User: The target is a RidA family protein from Flavobacterium sp.

Target sequence: MSNRKFITTGVNIPKTSAPISQAVVAGNYCHISGQISVDSEGKFIDGTIEEQTELAFNNLLAVLKKTGFSINEIVFIDIAFTNLKDLEFVNPYFDSLFEVARKPARTIYQAAALPAGAKIKVMAIAIKDNI

Starting binder: SDETREQIRRVGRATLRFGEEKSKEAAELGEVFEAAVEKALELEASEGSEELARELERLADRVERAAKRLAAKGQGRTARFFLVMLARLRRLAS

This is the structural model for those sequences.
Amino acid sequence: MSNRKFITTGVNIPKTSAPISQAVVAGNYCHISGQISVDSEGKFIDGTIEEQTELAFNNLLAVLKKTGFSINEIVFIDIAFTNLKDLEFVNPYFDSLFEVARKPARTIYQAAALPAGAKIKVMAIAIKDNI
Amino acid sequence: SDETREQIRRVGRATLRFGEEKSKEAAELGEVFEAAVEKALELEASEGSEELARELERLADRVERAAKRLAAKGQGRTARFFLVMLARLRRLAS
């Protein structure tokens, strides 16, 4: 029997017509699909990099909460931008999410495009601390 | 919750660090912000919800006024950072 849990819906988790789970829990690992600035119905909410960053991370954290993992258990974050200059805002915002001693590993890059024309897309991997 | 309280503390510390790296005016705002965070944590623990709302309104007034001054000086990104962190604190404390 598979010990995997597939998270597709939930309170404050954006709906999607894409052929994905919002998260997959496998043993003590959790993979969260890339999140962009969408509302709970999955509608893209355009805006400044500041606005899109806040909504994208709120979506990531809402999915994380449904999985039962905590922000302290995030070990890796991938952040894609369409304009790398936007890192100037996102870095201090990112700093506010994590304890200095528990900041996750991270990769940053500029993509040619992101879904719906988003300015930012974020995904995460979490690992459960020992029970 | 413990996780929510920890997020509130991180908002305060990150805001303080950000202000210290920008300017004297931003550093002073960061100190005001951090002090309000500490008060909010005390009031949340004591269930002083009306006093908490008043503290958050005082902080919001100060941040919004300071953000306008920063934007007028061409420091719009600094101003927007403080406004986003204010909104985040208010959401976490609600």

All structures and outcomes here are model predictions, untested by experiment.

If the binder carried R91K, would its binding to the target get stronger?

Model: No, predicted binding stays about the same. R91, in binder helix 4, forms a salt bridge with target E54. Lysine keeps the charge, but its placement is too uncertain to tell whether the bridge survives. The starting design remains the reference.

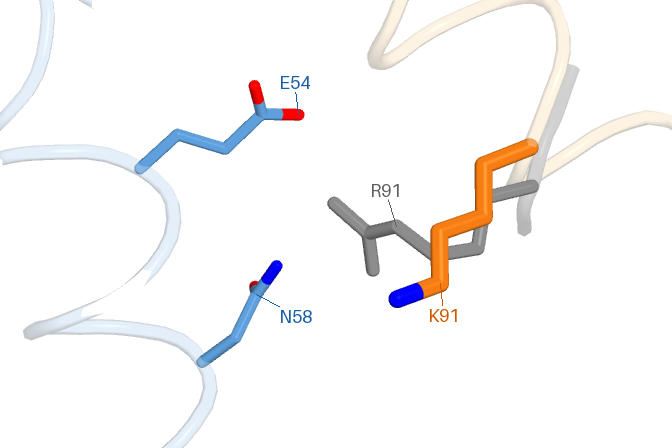
R91K near target E54 and N58, with the old side chain gray, the new one orange and target residues blue. These views use one predicted model apiece and draw its polar contacts as dashes; the description keeps to bonds found in a majority of the models.

User: Could you tell me whether E3D tends to improve or spoil binding?

Model: It seems to do neither in the predictions. E3, early in helix 1, hydrogen-bonds to the backbone of target I71, while the shorter aspartate only grazes I71 and N72. That bond appears dispensable, and E3 stays.

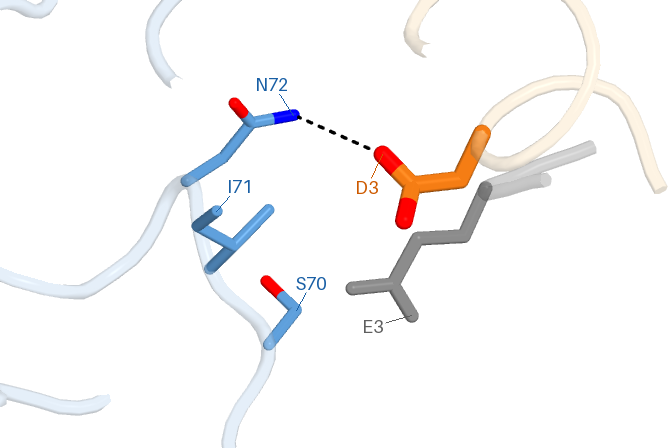
E3D beside target S70, I71 and N72.

User: Rate A87R: helps, hurts, or neutral?

Model: Helps, by prediction. In helix 4, A87 hardly reaches target E54, whereas arginine has the length and charge to form a salt bridge, the likely source of the gain. Binder R77 also switches its bridge from target E88 to D86. The A87R design becomes the reference.

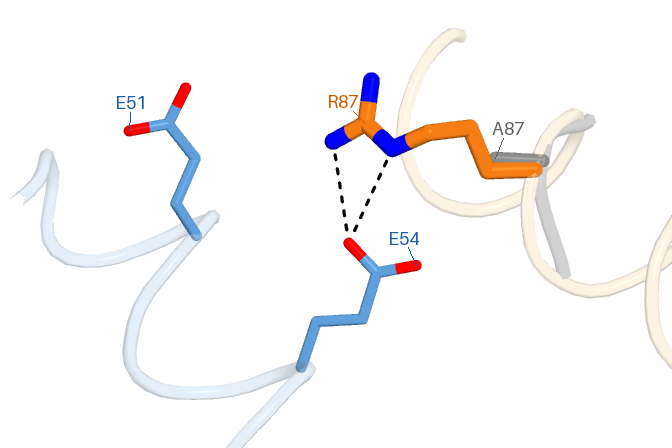
A87R with target E51 and E54.

User: Describe how the R77Y variant binds compared with the reference.

Model: It is predicted to bind more weakly. Tyrosine cannot replace the salt bridge from R77, in helix 4, to target D86. Its own placement is unreliable, but losing a positive charge beside this acidic patch plausibly explains the decline.

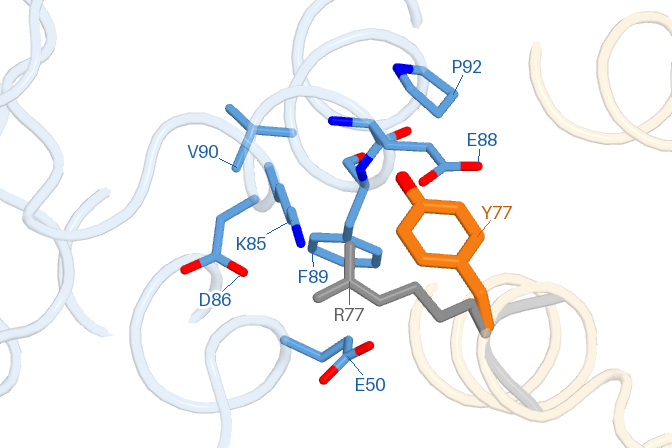
R77Y laid onto the earlier design's pose, with target D86, E88, F89 and nearby residues.

User: Any binding benefit from R17K?

Model: No predicted benefit, no harm. Lysine preserves this helix 1 position's salt bridge with target D95, and binder R80 picks up contact with target T48. The reference keeps R17.

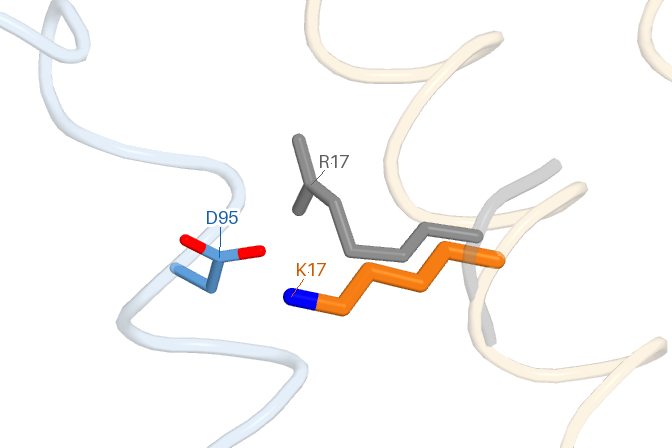
R17K with target D95.

User: Does the R88I variant hold on to the target more tightly?

Model: Seemingly not; its predicted grip loosens. From helix 4, R88 lies against target Y93 and hydrogen-bonds to both the side chain and backbone of S96. Isoleucine has no dependable modelled position, but its side chain cannot make those bonds, which probably costs it.

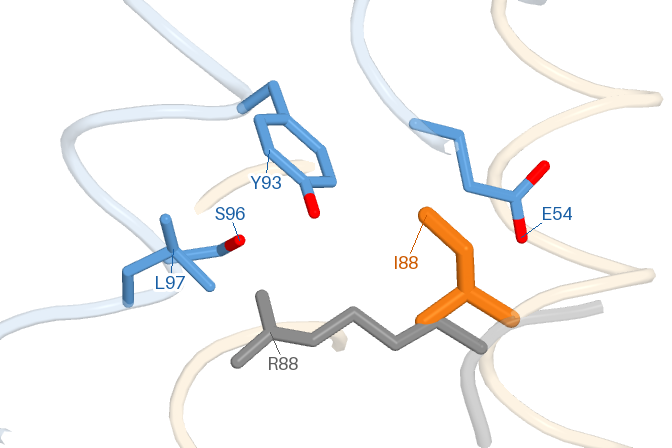
R88I with target E54, Y93, S96 and L97.

User: If the binder carried R91S, would binding get stronger?

Model: No, it is expected to stay about the same. In the current reference, R91 hydrogen-bonds to target N58, while serine makes no lasting contact. With lysine also neutral, this position seems to contribute little. R91 stays.

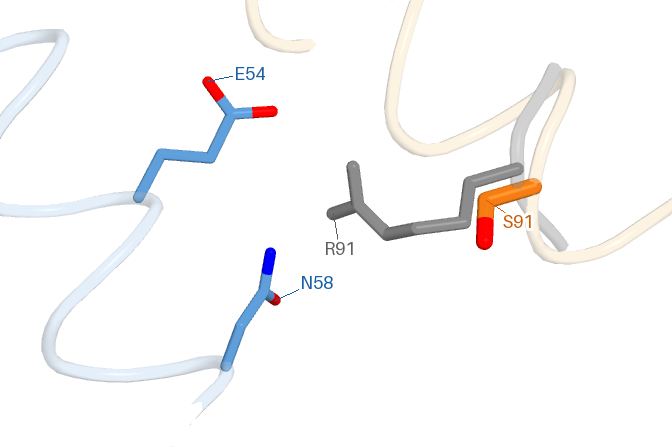
R91S near target E54 and N58.

User: Does E3K tend to improve or spoil binding?

Model: It tends to spoil predicted binding. E3 now only brushes target S70 and I71, and lysine loses even that. Binder R80 gains contact with target T48, but R10 loses target L97 and R91 loses its bond to target N58. Reversing the charge may unsettle the wider interface.

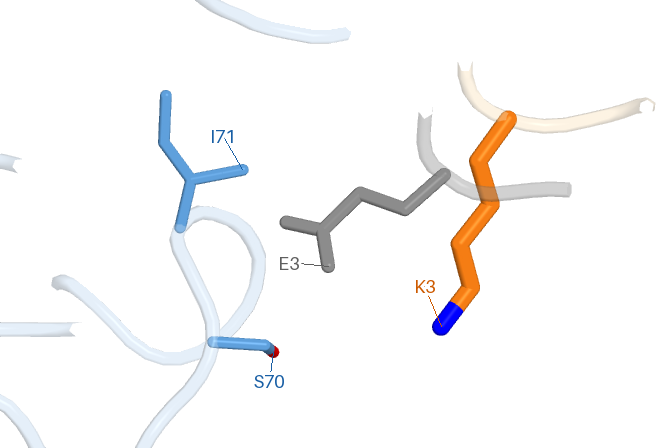
E3K near target S70 and I71.

User: Rate R10T: helps, hurts, or neutral?

Model: Helps greatly, in the model. R10, in helix 1, hydrogen-bonds to the backbone of target L97 and rests against L97, F98 and E99. Threonine instead sits against S96 and F98. Binder E6 gains packing with target E99, binder A14 with target D95, and binder R77 returns from target D86 to E88. The smaller side chain probably lets the helix settle closer. R10T joins A87R in the reference.

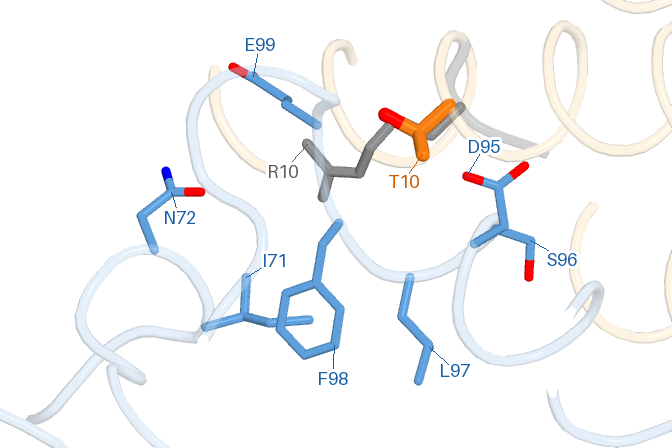
R10T with target I71, N72 and D95 through E99.

User: How does the E6Q variant bind compared with the reference?

Model: In the predictions, much as the reference does. E6, in helix 1, presses against target E99 despite their shared negative charge. Glutamine keeps the contact and removes the charge, so relieving that repulsion seems insufficient by itself. E6Q is not kept.

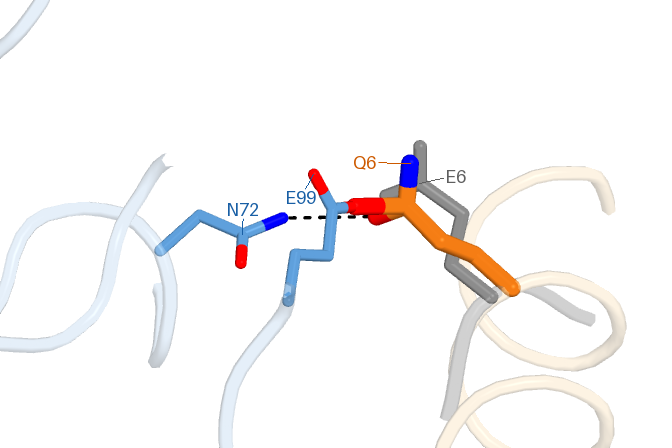
E6Q with target N72 and E99.

User: Any binding benefit from A14K?

Model: None. It's a large predicted liability. A14, in helix 1, fits against target D95 and S96. Lysine retains both contacts and adds a salt bridge to D95, but binder T10 and M85 lose their packing with target S96, and binder R88 loses its bond to the S96 backbone. The extra bulk likely pries open a close fit.

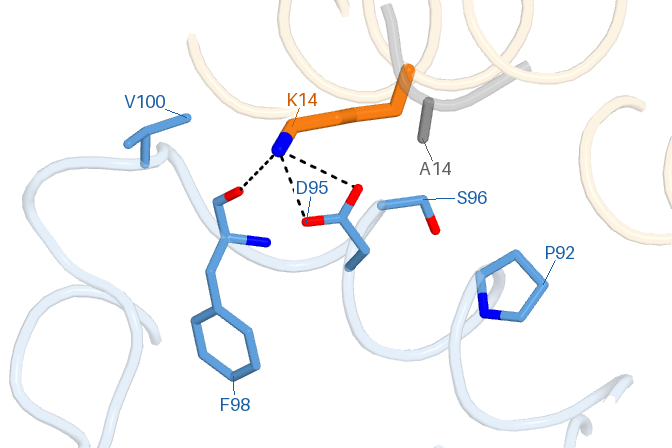
A14K with target P92, D95, S96, F98 and V100.

User: Does the F81S variant hold on more tightly?

Model: Seemingly not; its modelled grip loosens sharply. The F81 ring, in helix 4, nestles against target F89 and P92, whereas serine scarcely reaches E50 and F89. Binder M85 gains contact with target P92, but R77 loses its bridge to target E88, and R88 loses target Y93 and the S96 backbone. The ring appears to be a hydrophobic anchor that supports its neighbours.

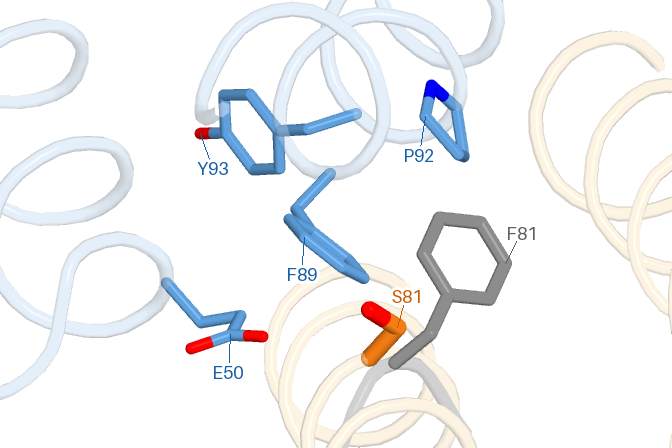
F81S with target E50, F89, P92 and Y93.

User: If the binder carried R87Q, would binding get stronger?

Model: No, it is predicted to weaken instead. Glutamine trades the salt bridge with target E54 for a glancing contact. Both it and alanine trail arginine, suggesting that a long, positive side chain matters here.

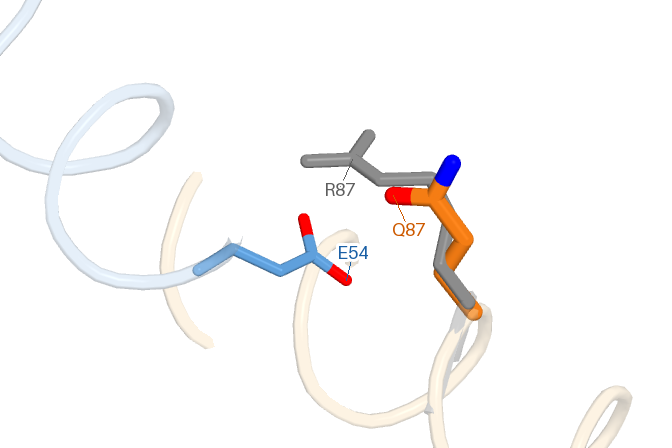
R87Q with target E54.

User: Does K22P tend to improve or spoil binding?

Model: It tends to spoil it badly, according to the model. K22, in helix 1, forms a salt bridge with target E88. Proline removes the charge and tends to break helices. With no trustworthy pose, those possible causes cannot be separated.

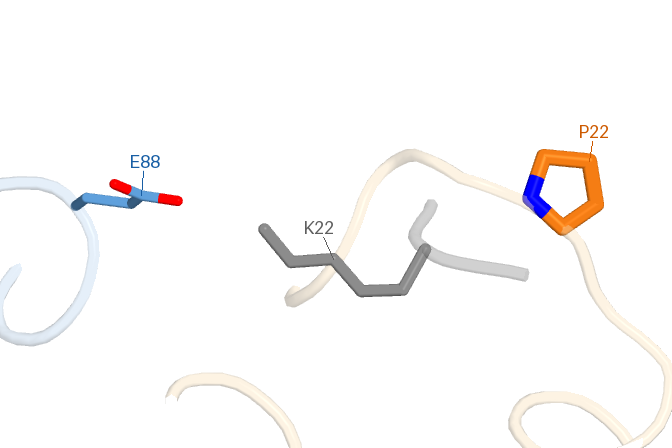
K22P laid onto the earlier design's pose, with target E88.

User: Rate E6M: helps, hurts, or neutral?

Model: Helps, as predicted. Methionine keeps the contact with target E99 without the like charge. Binder T10 gains packing with E99 and a hydrogen bond to the target S96 backbone, while binder R88 loses its bond to that backbone. Since glutamine was neutral, methionine's flexible, nonpolar chain probably contributes beyond removing charge. E6M enters the reference.

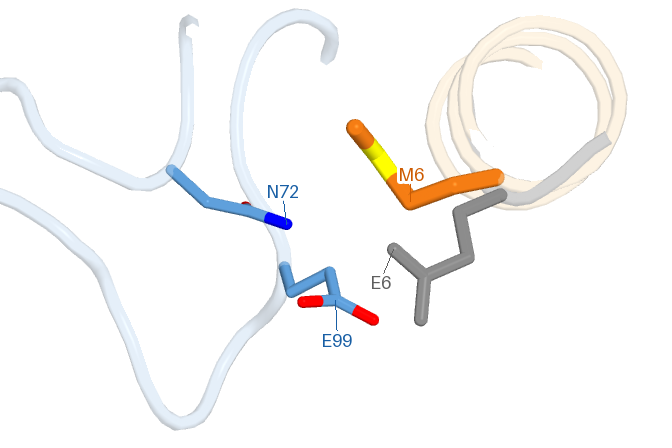
E6M with target N72 and E99.

User: Describe how the A45E variant binds compared with the reference.

Model: Its computed binding is about the same. Position 45 lies in helix 2, where neither alanine nor glutamate makes sustained contact with the target. A45 stays.

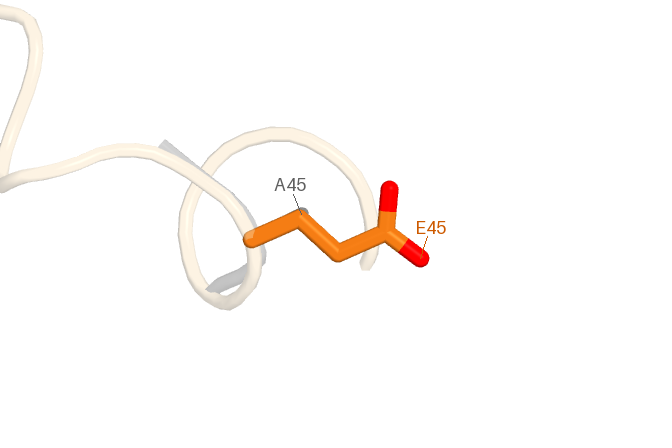
A45E, with no target residue close enough to draw.

User: Any binding benefit from V11N?

Model: None. It's a major liability in the predictions. V11, in helix 1, only skims target S96, and asparagine cannot be placed reliably, so the contacts don't explain the loss. A polar side chain here might disturb the binder's own packing.

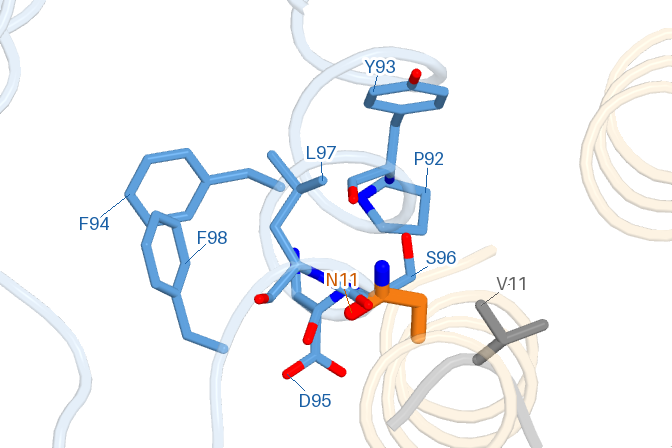
V11N laid onto the earlier design's pose, with target P92 through F98.

User: Does the E3Q variant hold on more tightly?

Model: Seemingly not; its predicted grip loosens. E3 lightly touches target S70 and I71, and glutamine just I71. Binder T10 also loses contact with target E99 and its bond to the S96 backbone. With aspartate tolerated and lysine worse, negative charge seems useful here, though no direct contact shows why.

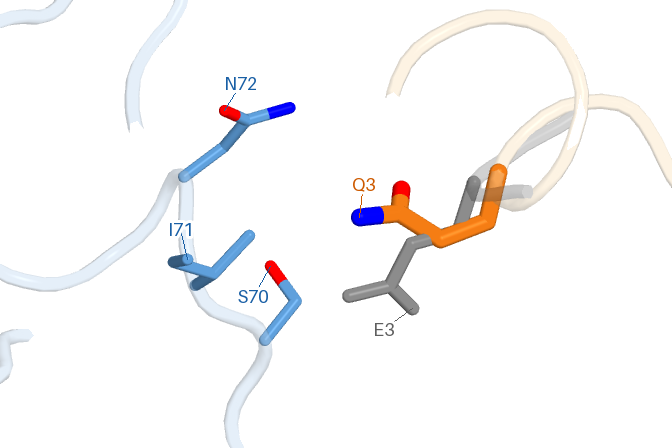
E3Q beside target S70, I71 and N72.

User: If the binder carried R17Q, would binding get stronger?

Model: No, modelled binding stays about the same. Glutamine gives up the salt bridge and hardly meets target D95, so that bridge appears optional. R17 stays.

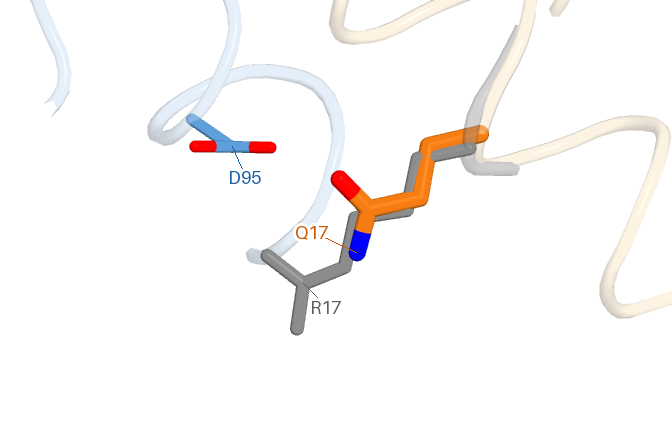
R17Q with target D95.

User: Which design is best overall, and what does this target want from a binder?

Model: The best carries E6M/R10T/A87R. It is predicted to bind far better than the start, with a confidently modelled interface.

Its sequence: SDETRMQIRTVGRATLRFGEEKSKEAAELGEVFEAAVEKALELEASEGSEELARELERLADRVERAAKRLAAKGQGRTARFFLVMLRRLRRLAS

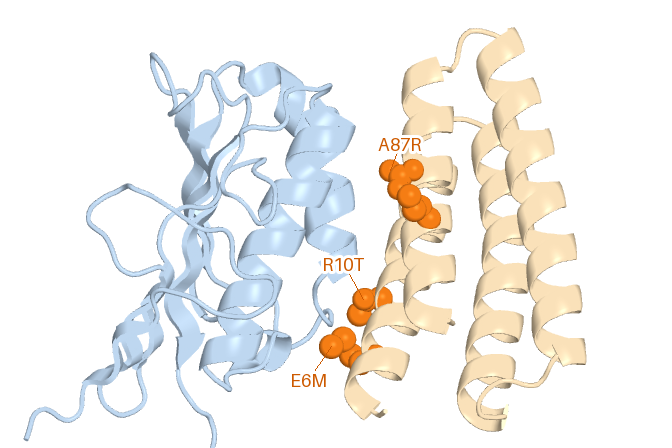
The final complex, with the target pale blue, the binder pale orange and the side chains that differ from the start as orange spheres.

The predictions favor a close fit of binder helices 1 and 4 against the target's stretch from E88 to V100. That means a large hydrophobic side chain like F81 against target F89 and P92, small ones like T10 and A14 around target S96, and nonpolar M6 against target E99. Binder R88 adds packing with target Y93 and a hydrogen bond to S96.

They also favor positive side chains facing the target's acids: binder R87 at E54, R77 near D86 and E88, and possibly K22 at E88. Binder R13 and R80 bridge to target D95 and E50, and V84 and M85 lie against target Y93, but no step tests these four. Binder positions 17, 45 and 91 tolerate the substitutions tried.

The predictions argue against bulk at binder position 14, even when it adds a salt bridge, and against shrinking F81, placing asparagine at 11 or proline at 22, or removing the negative charge at 3.